# Minibinder substitutions against a Streptomyces HxlR family regulator

Target, an HxlR family transcriptional regulator from Streptomyces: MGCTRVLDMNTCGVTAAITVIDGKWKTSLLWLLEAGPQRPGELRRQLPGLSEKVLTEALRAMEADGLVHREVHDVLPLKTVYSLTAFGRELSELLAPLSDWGHRHMEKQAAS

Starting binder, 72 residues: SGELLTAALSMATRAFIAARRASGDPSVTEEFREMLRRFAASEPSSPEEALDTMRREVRAFLRRFGVPPDAQ

In silico complex, binder last:
């Protein structure tokens, strides 16, 4: 249970499971934000099972990594909107072929 | 499973971010793209093989840009 890094995934099942879940939401958030700026509530509705706490943690981590931009609109009620940075869009585009490859292989194996 | 593929994607994502932080070298993006091309060309036959292949590629990529394999 002391695993703390993604590169330790084959040596600690708990860390690997947490990393997979955390990476799943971040990758999904990257792809959802390709459609344009969105509020946290809009993102949650598109990702069933994602708690507000986990979403906030994922978005703040992505902001710290430079992948998303957080903007607070100064109107009442206050609204927070997330959007991809140029870096975030670059990463999302680079990863899309891997996602497509993975879906093809999973569908192929399920069909057999 | 889809979870192993997600792990491979997460690993690649963290490696790219780490290399971009450690190096202002514009070649980081092209080298990452080449890494992904090699991964796709290897056509892993299972999610487990895909994860193992990505792990090897990521370690080589991080070494190229002077990033320890488990850097934060």

The site on the target is mostly helical. A hydrophobic strip runs from Phe87 through Leu91, Leu94, Leu95 and Leu98 to Trp101. Leu67 and the acidic Asp65 and Glu90 lie around its Phe87 end, and Val20, Gly23 and Lys24 form a neighbouring patch. The binder has three helices and meets this surface mainly with the first two.

All structures and binding outcomes here are computed predictions, with no experiment behind them. Each step modifies the running best, initially the starting binder, and is compared with it.

## Around target Trp101

Step 1 changes binder Ala50 to Leu, in helix 3, and the variant is predicted to be on par with the running best. Either side chain rests against target Trp101. Elsewhere, the binder gains a backbone hydrogen bond to Trp101 and contacts with target Thr19 and Gly23, but gives up contacts with Val20 and Leu91. The exchange brings no apparent net benefit, and Ala50 stays.

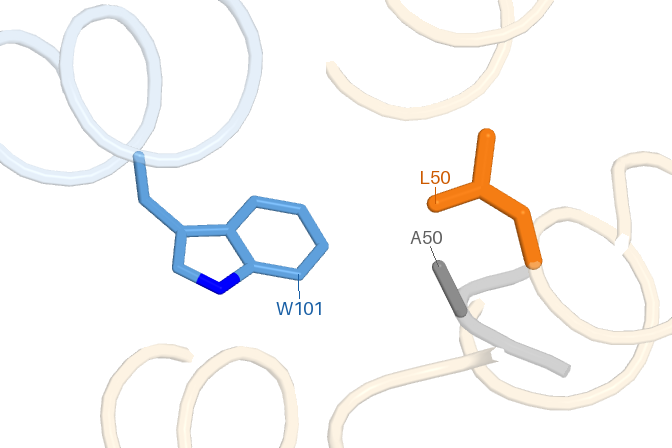
Binder Ala50 to Leu beside target Trp101, with the old side chain in gray, the new one in orange and the target in blue. Dashes in these pictures mark polar contacts in a single prediction; the text goes by what most predictions agree on, which may be fewer bonds.

Step 2 changes Ala8 to Leu in binder helix 1, and predicted affinity improves. Alanine has no steady contact with the target, whereas leucine reaches target Leu98 and Trp101. A few contacts shift elsewhere, but the likely benefit is that the longer nonpolar side chain covers hydrophobic surface that a methyl group cannot reach. Leu8 is carried forward.

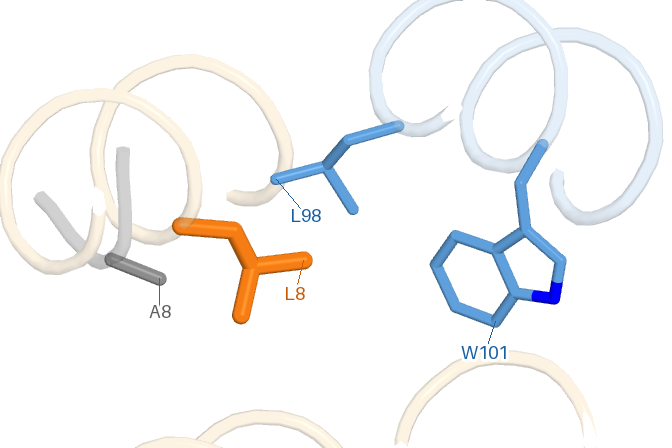
Binder Ala8 to Leu, with target Leu98 and Trp101.

## The hydrophobic strip and its acidic edge

When step 3 introduces Arg21 to Lys in helix 1 and Thr29 to Tyr in helix 2, the modelled complex is about as tight as before. Lysine preserves the salt bridge to target Asp65, so either positive side chain seems to serve. Tyrosine still lies against target Leu94 but lacks threonine's hydrogen bond to Glu90. Neither substitution is kept.

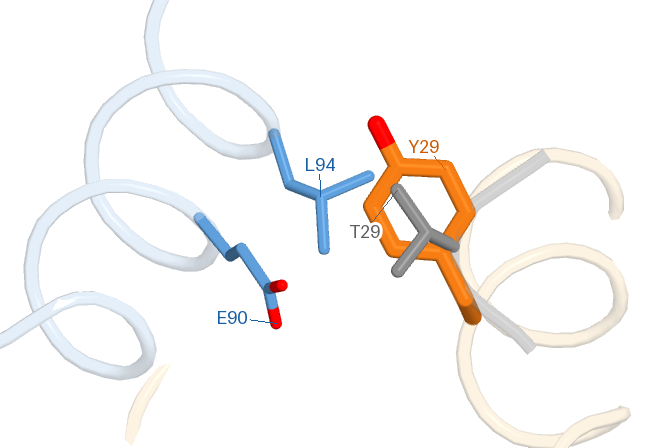
Binder Thr29 to Tyr, with target Glu90 and Leu94.

Step 4 changes Phe16 to Asp in helix 1, and the binder is predicted to be far looser than the running best. The phenyl ring spans target Phe87, Leu91 and Leu94, while aspartate reaches only Phe87. The loss probably comes from removing hydrophobic packing and placing a negative charge on a nonpolar surface near target Glu90. Phe16 stays.

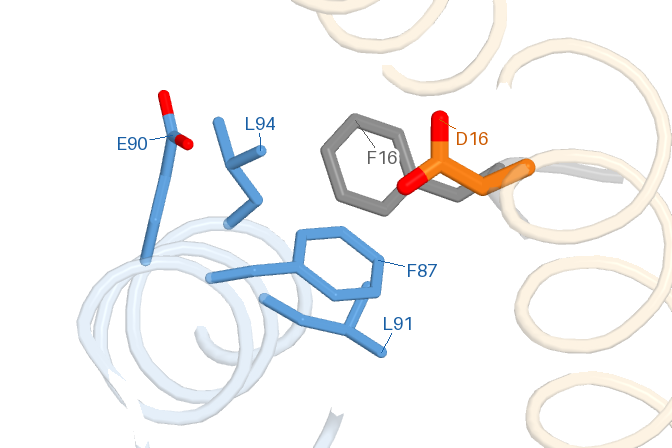
Binder Phe16 to Asp among target Phe87, Glu90, Leu91 and Leu94.

Step 5 pairs Leu8 to Ala with Thr29 to Lys, and predicted affinity worsens. Binder Ala8 loses target Trp101 and only grazes Leu98. Lys29 keeps the contact with target Leu94 and replaces the hydrogen bond to Glu90 with a salt bridge. Given step 2, losing the leucine is the likely cause, although the lysine's own effect is not isolated. The pair is dropped.

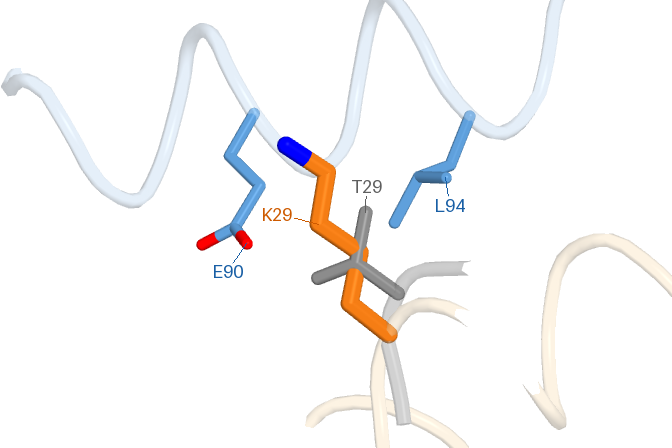
Binder Thr29 to Lys, with target Glu90 and Leu94.

With Arg14 to Thr in helix 1 and Phe39 to Trp in helix 2, step 6 leaves predicted binding essentially unchanged. Threonine settles against target Thr19, which arginine only brushes. Tryptophan meets target Leu98 and Trp101 just as phenylalanine does, suggesting that the smaller ring already covers the useful surface. Neither is carried forward.

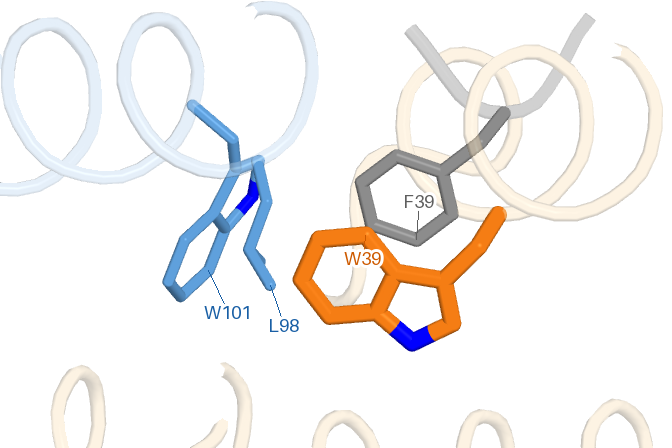
Binder Phe39 to Trp against target Leu98 and Trp101.

## The flanks of the site

Step 7 changes Thr6 to Ile in helix 1 and Pro47 to Asp in helix 3, and the binder is predicted to be tighter than the running best. Thr6 touches target Lys24, while isoleucine extends this to Gly23 and Thr27, plausibly because it offers more nonpolar surface. Asp47 forms a hydrogen bond to target Gln109, where proline has no lasting contact. Binder Thr13 also gains contact with target Leu91, and binder Ile17 with target Leu67. Either substitution could be responsible, and both are carried forward with Leu8.

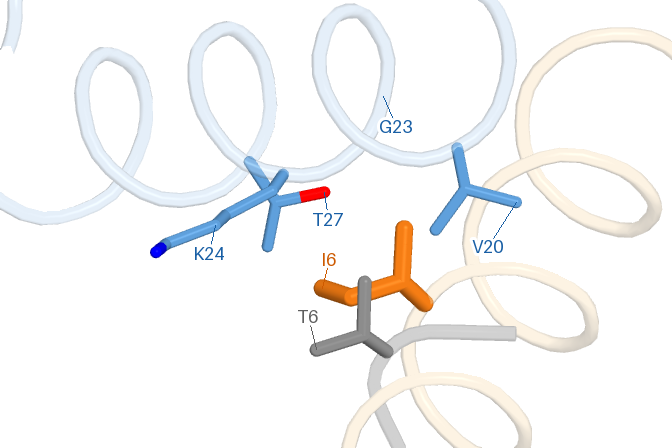
Binder Thr6 to Ile, with target Val20, Gly23, Lys24 and Thr27.

Step 8 changes binder Arg20 to Val in helix 1, and predicted affinity is maintained. Valine keeps the contact with target Phe87 but cannot form the salt bridge to Glu90. That bridge appears dispensable, as is often true of charge pairs that compete with water. Arg20 remains in the running best.

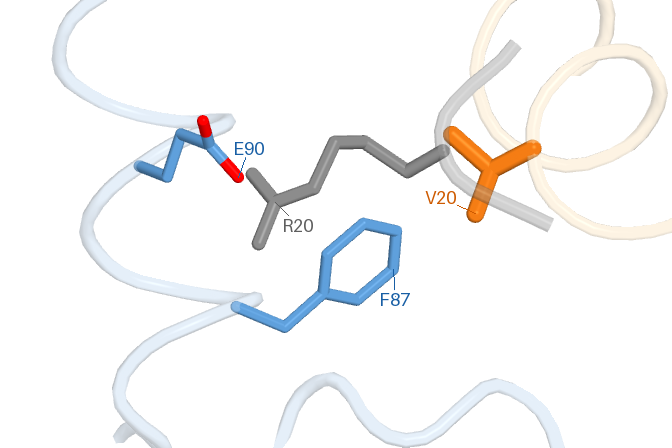
Binder Arg20 to Val beside target Phe87 and Glu90.

## The middle of binder helix 1

When step 9 introduces Thr13 to Leu, the modelled complex is far weaker. Leucine touches target Leu91, as threonine does, but binder Ile6 loses target Gly23 and binder Ile17 loses target Leu67 and Phe87. Losses on both sides of position 13 suggest that the larger side chain props the helix away from the target. The substitution is dropped.

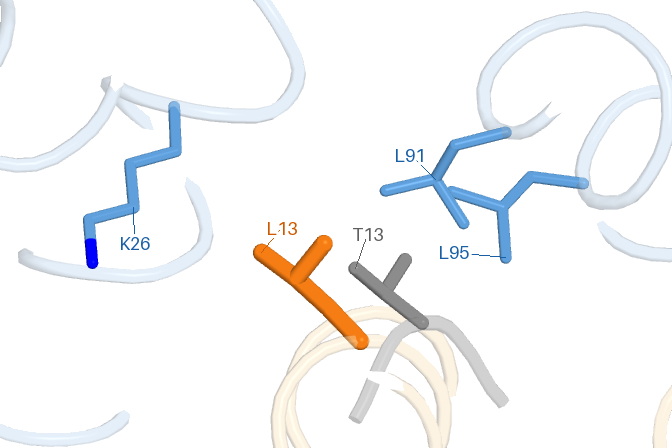
Binder Thr13 to Leu, with target Lys26, Leu91 and Leu95.

Step 10 combines Ala12 to Tyr with Ile17 to Phe, and the binder is expected to be looser than the running best. Tyrosine leans on target Leu98, which alanine hardly reaches, and phenylalanine keeps target Leu67 and Phe87 but loses Asp65. The binder shifts on the target, and its Arg20 and Arg21 lose their salt bridges, along with the hydrogen bond from Arg21 to the backbone of target Ala64. Added bulk may explain the shift, but the effects of the two rings cannot be separated. Neither is kept.

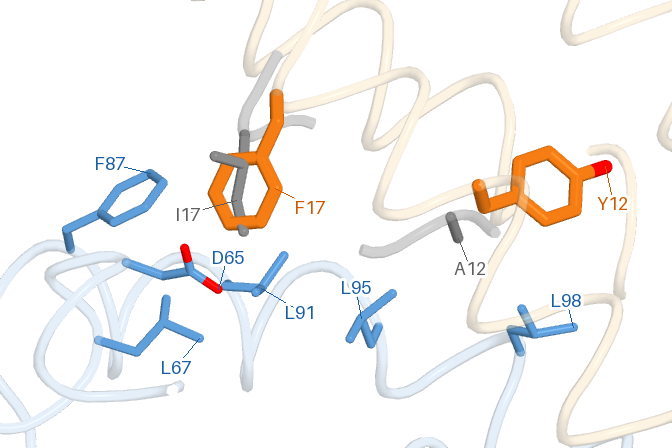
Binder Ala12 to Tyr and Ile17 to Phe, with target Asp65, Leu67, Phe87, Leu91, Leu95 and Leu98.

Step 11 changes Ala12 to Ile alone, and predicted affinity worsens. Isoleucine makes fuller contact with target Leu95 and Leu98, but binder Phe32 loses Leu95 and binder Met54 loses Leu98. A larger residue here seems to displace neighbours that already cover these leucines, so Ala12 stays.

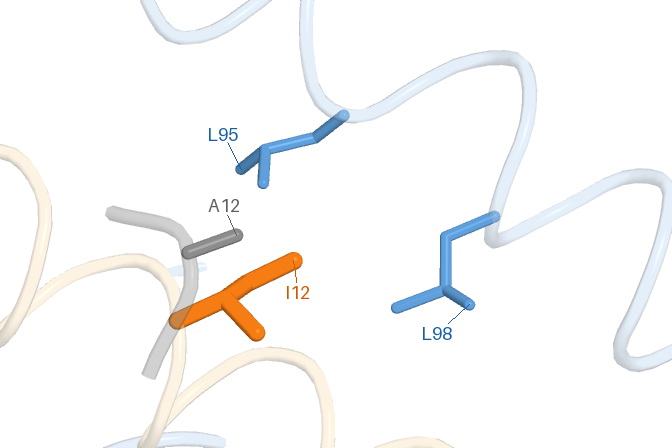
Binder Ala12 to Ile, with target Leu95 and Leu98.

With Ile17 to Tyr in step 12, the complex is predicted to be far weaker. Tyrosine keeps target Phe87 and reaches Thr19, but leaves Asp65 and Leu67. Binder Thr13 loses target Leu91, and binder Arg21 again loses its bonds to target Ala64 and Asp65. Both variants with a ring at position 17 break these Arg21 bonds, which suggests that an aromatic side chain fits this corner poorly. Ile17 is retained.

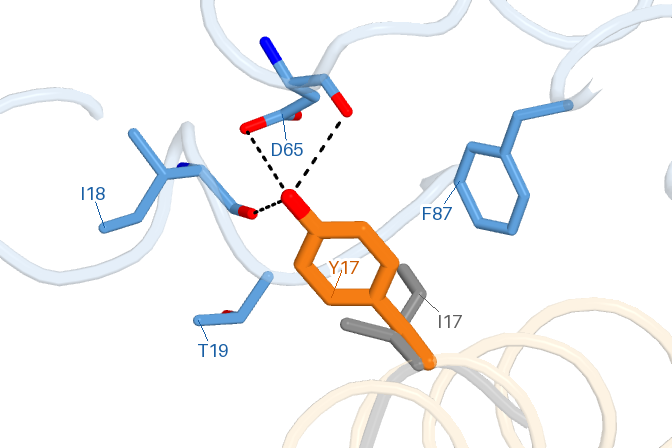
Binder Ile17 to Tyr near target Ile18, Thr19, Asp65 and Phe87, with the old binder laid onto the new pose.

## The binder's N-terminus and helical face

Step 13 changes Ser1 to Thr, just ahead of helix 1, and the binder is predicted to be looser than the running best. The serine backbone forms a hydrogen bond to target Gln109, whereas threonine lacks it and only skims Met106. A branched side chain might alter how the terminus lies, but the contacts do not show why a backbone bond should need serine. Ser1 stays.

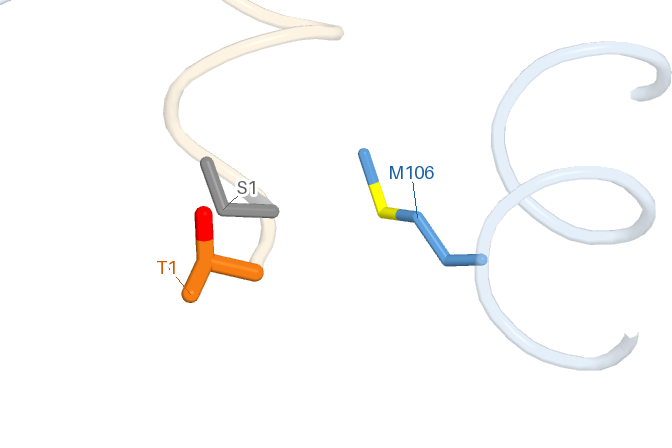
Binder Ser1 to Thr near target Met106, with the old binder laid onto the new pose.

Step 14 changes Phe32 to Met in helix 2, and predicted affinity holds steady. Phenylalanine touches target Leu94 and Leu95, and methionine only Leu94. A flexible nonpolar side chain appears sufficient here, but it offers no advantage and is not kept.

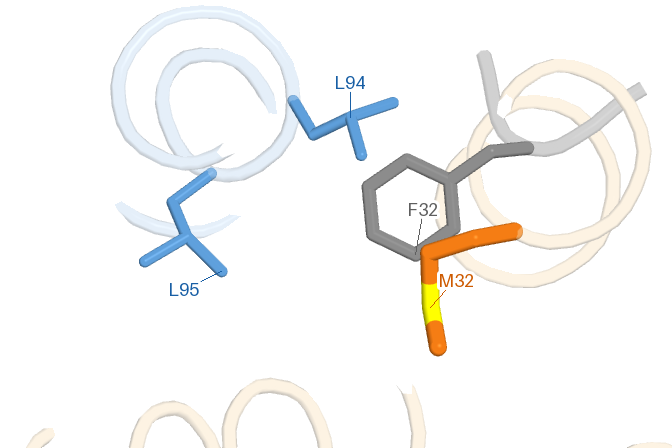
Binder Phe32 to Met against target Leu94 and Leu95.

When step 15 introduces Ser10 to Leu in helix 1, modelled binding is much the same. Serine makes glancing contact with target Gly23, while leucine sits against both Thr19 and Gly23. The contacts do not explain why the extra packing brings no gain. Ser10 remains.

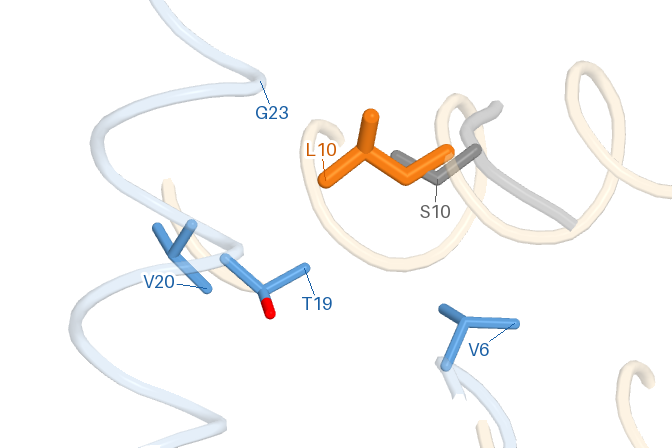
Binder Ser10 to Leu, with target Val6, Thr19, Val20 and Gly23.

Step 16 changes Ser1 to Leu, and the binder is expected to be far looser than the running best. The backbone hydrogen bond to target Gln109 is lost again, and leucine scarcely reaches His105. The whole binder shifts: despite some new contacts, its Leu5, Ile6 and Leu8 part from target Gly102, Lys24 and Trp101, respectively. Both replacements at position 1 are larger than serine, so size may matter to how this end settles. The substitution is dropped.

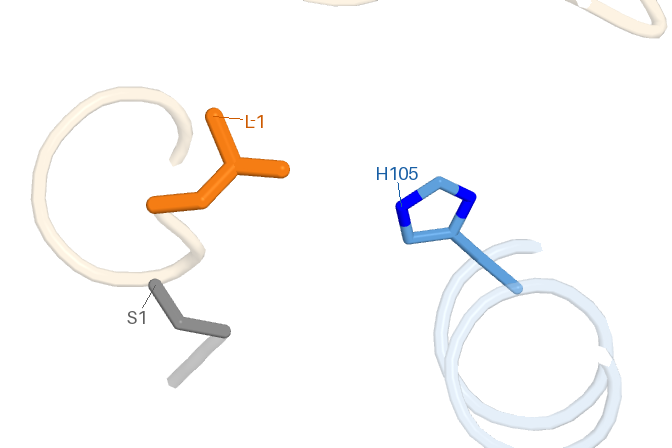
Binder Ser1 to Leu near target His105, with the old binder laid onto the new pose.

Step 17 changes Thr13 to Ala in helix 1, and predicted affinity improves. Alanine still touches target Leu91, and binder Ile17 now reaches that leucine too. Together with step 9, this suggests a tight spot where a small side chain lets the helix sit close. Removing a hydroxyl from nonpolar surroundings may also help. Ala13 is kept.

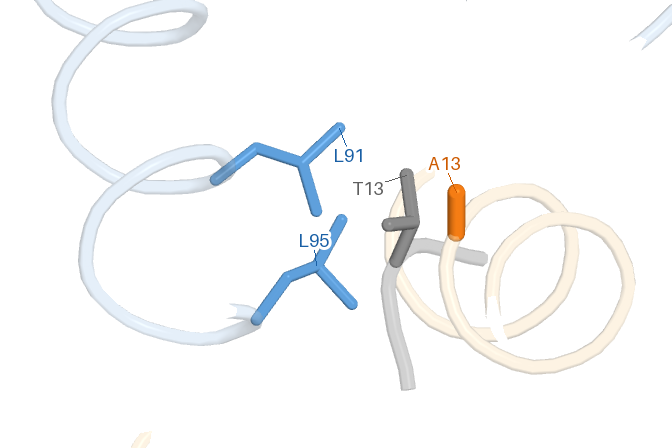
Binder Thr13 to Ala, with target Leu91 and Leu95.

## The whole interface

The best design overall carries Thr6 to Ile, Ala8 to Leu, Thr13 to Ala and Pro47 to Asp. It is predicted to bind far better than the starting binder, and its interface is modelled with confidence.

Its sequence: SGELLIALLSMAARAFIAARRASGDPSVTEEFREMLRRFAASEPSSDEEALDTMRREVRAFLRRFGVPPDAQ

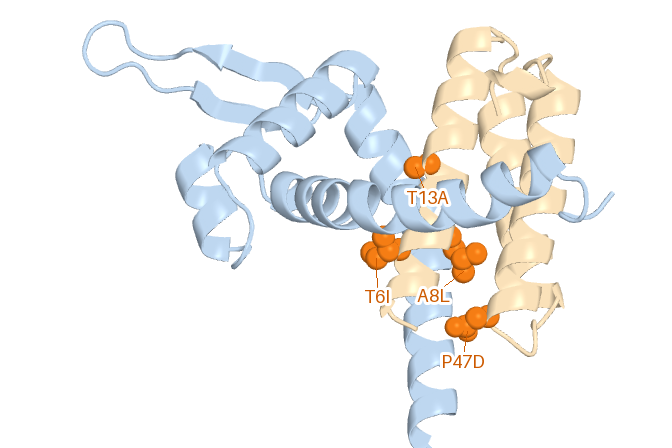
The final complex, with the target in pale blue, the binder in pale orange and the side chains that differ from the start as orange spheres.

The predictions favor nonpolar coverage of the target strip from Phe87 to Trp101. On the binder, this means a large hydrophobic residue such as Phe at position 16, aliphatic Ile at 17 and Leu at 8, supported by Leu5, Leu9, Phe32 and Phe39. They also favor Ile6, facing the patch around target Gly23, together with Asp47. These two are tested only as a pair, and the Asp47 hydrogen bond does not persist in the final model.

Between the larger side chains, the predictions favor alanine at binder positions 12 and 13. The polar edge looks more tolerant: Arg or Lys at position 21 can pair with target Asp65, and individual bonds to target Glu90 can be lost at little predicted cost. The substitutions to avoid are an acidic residue at position 16, added bulk at 12 or 13, an aromatic ring at 17, and Thr or Leu in place of Ser1.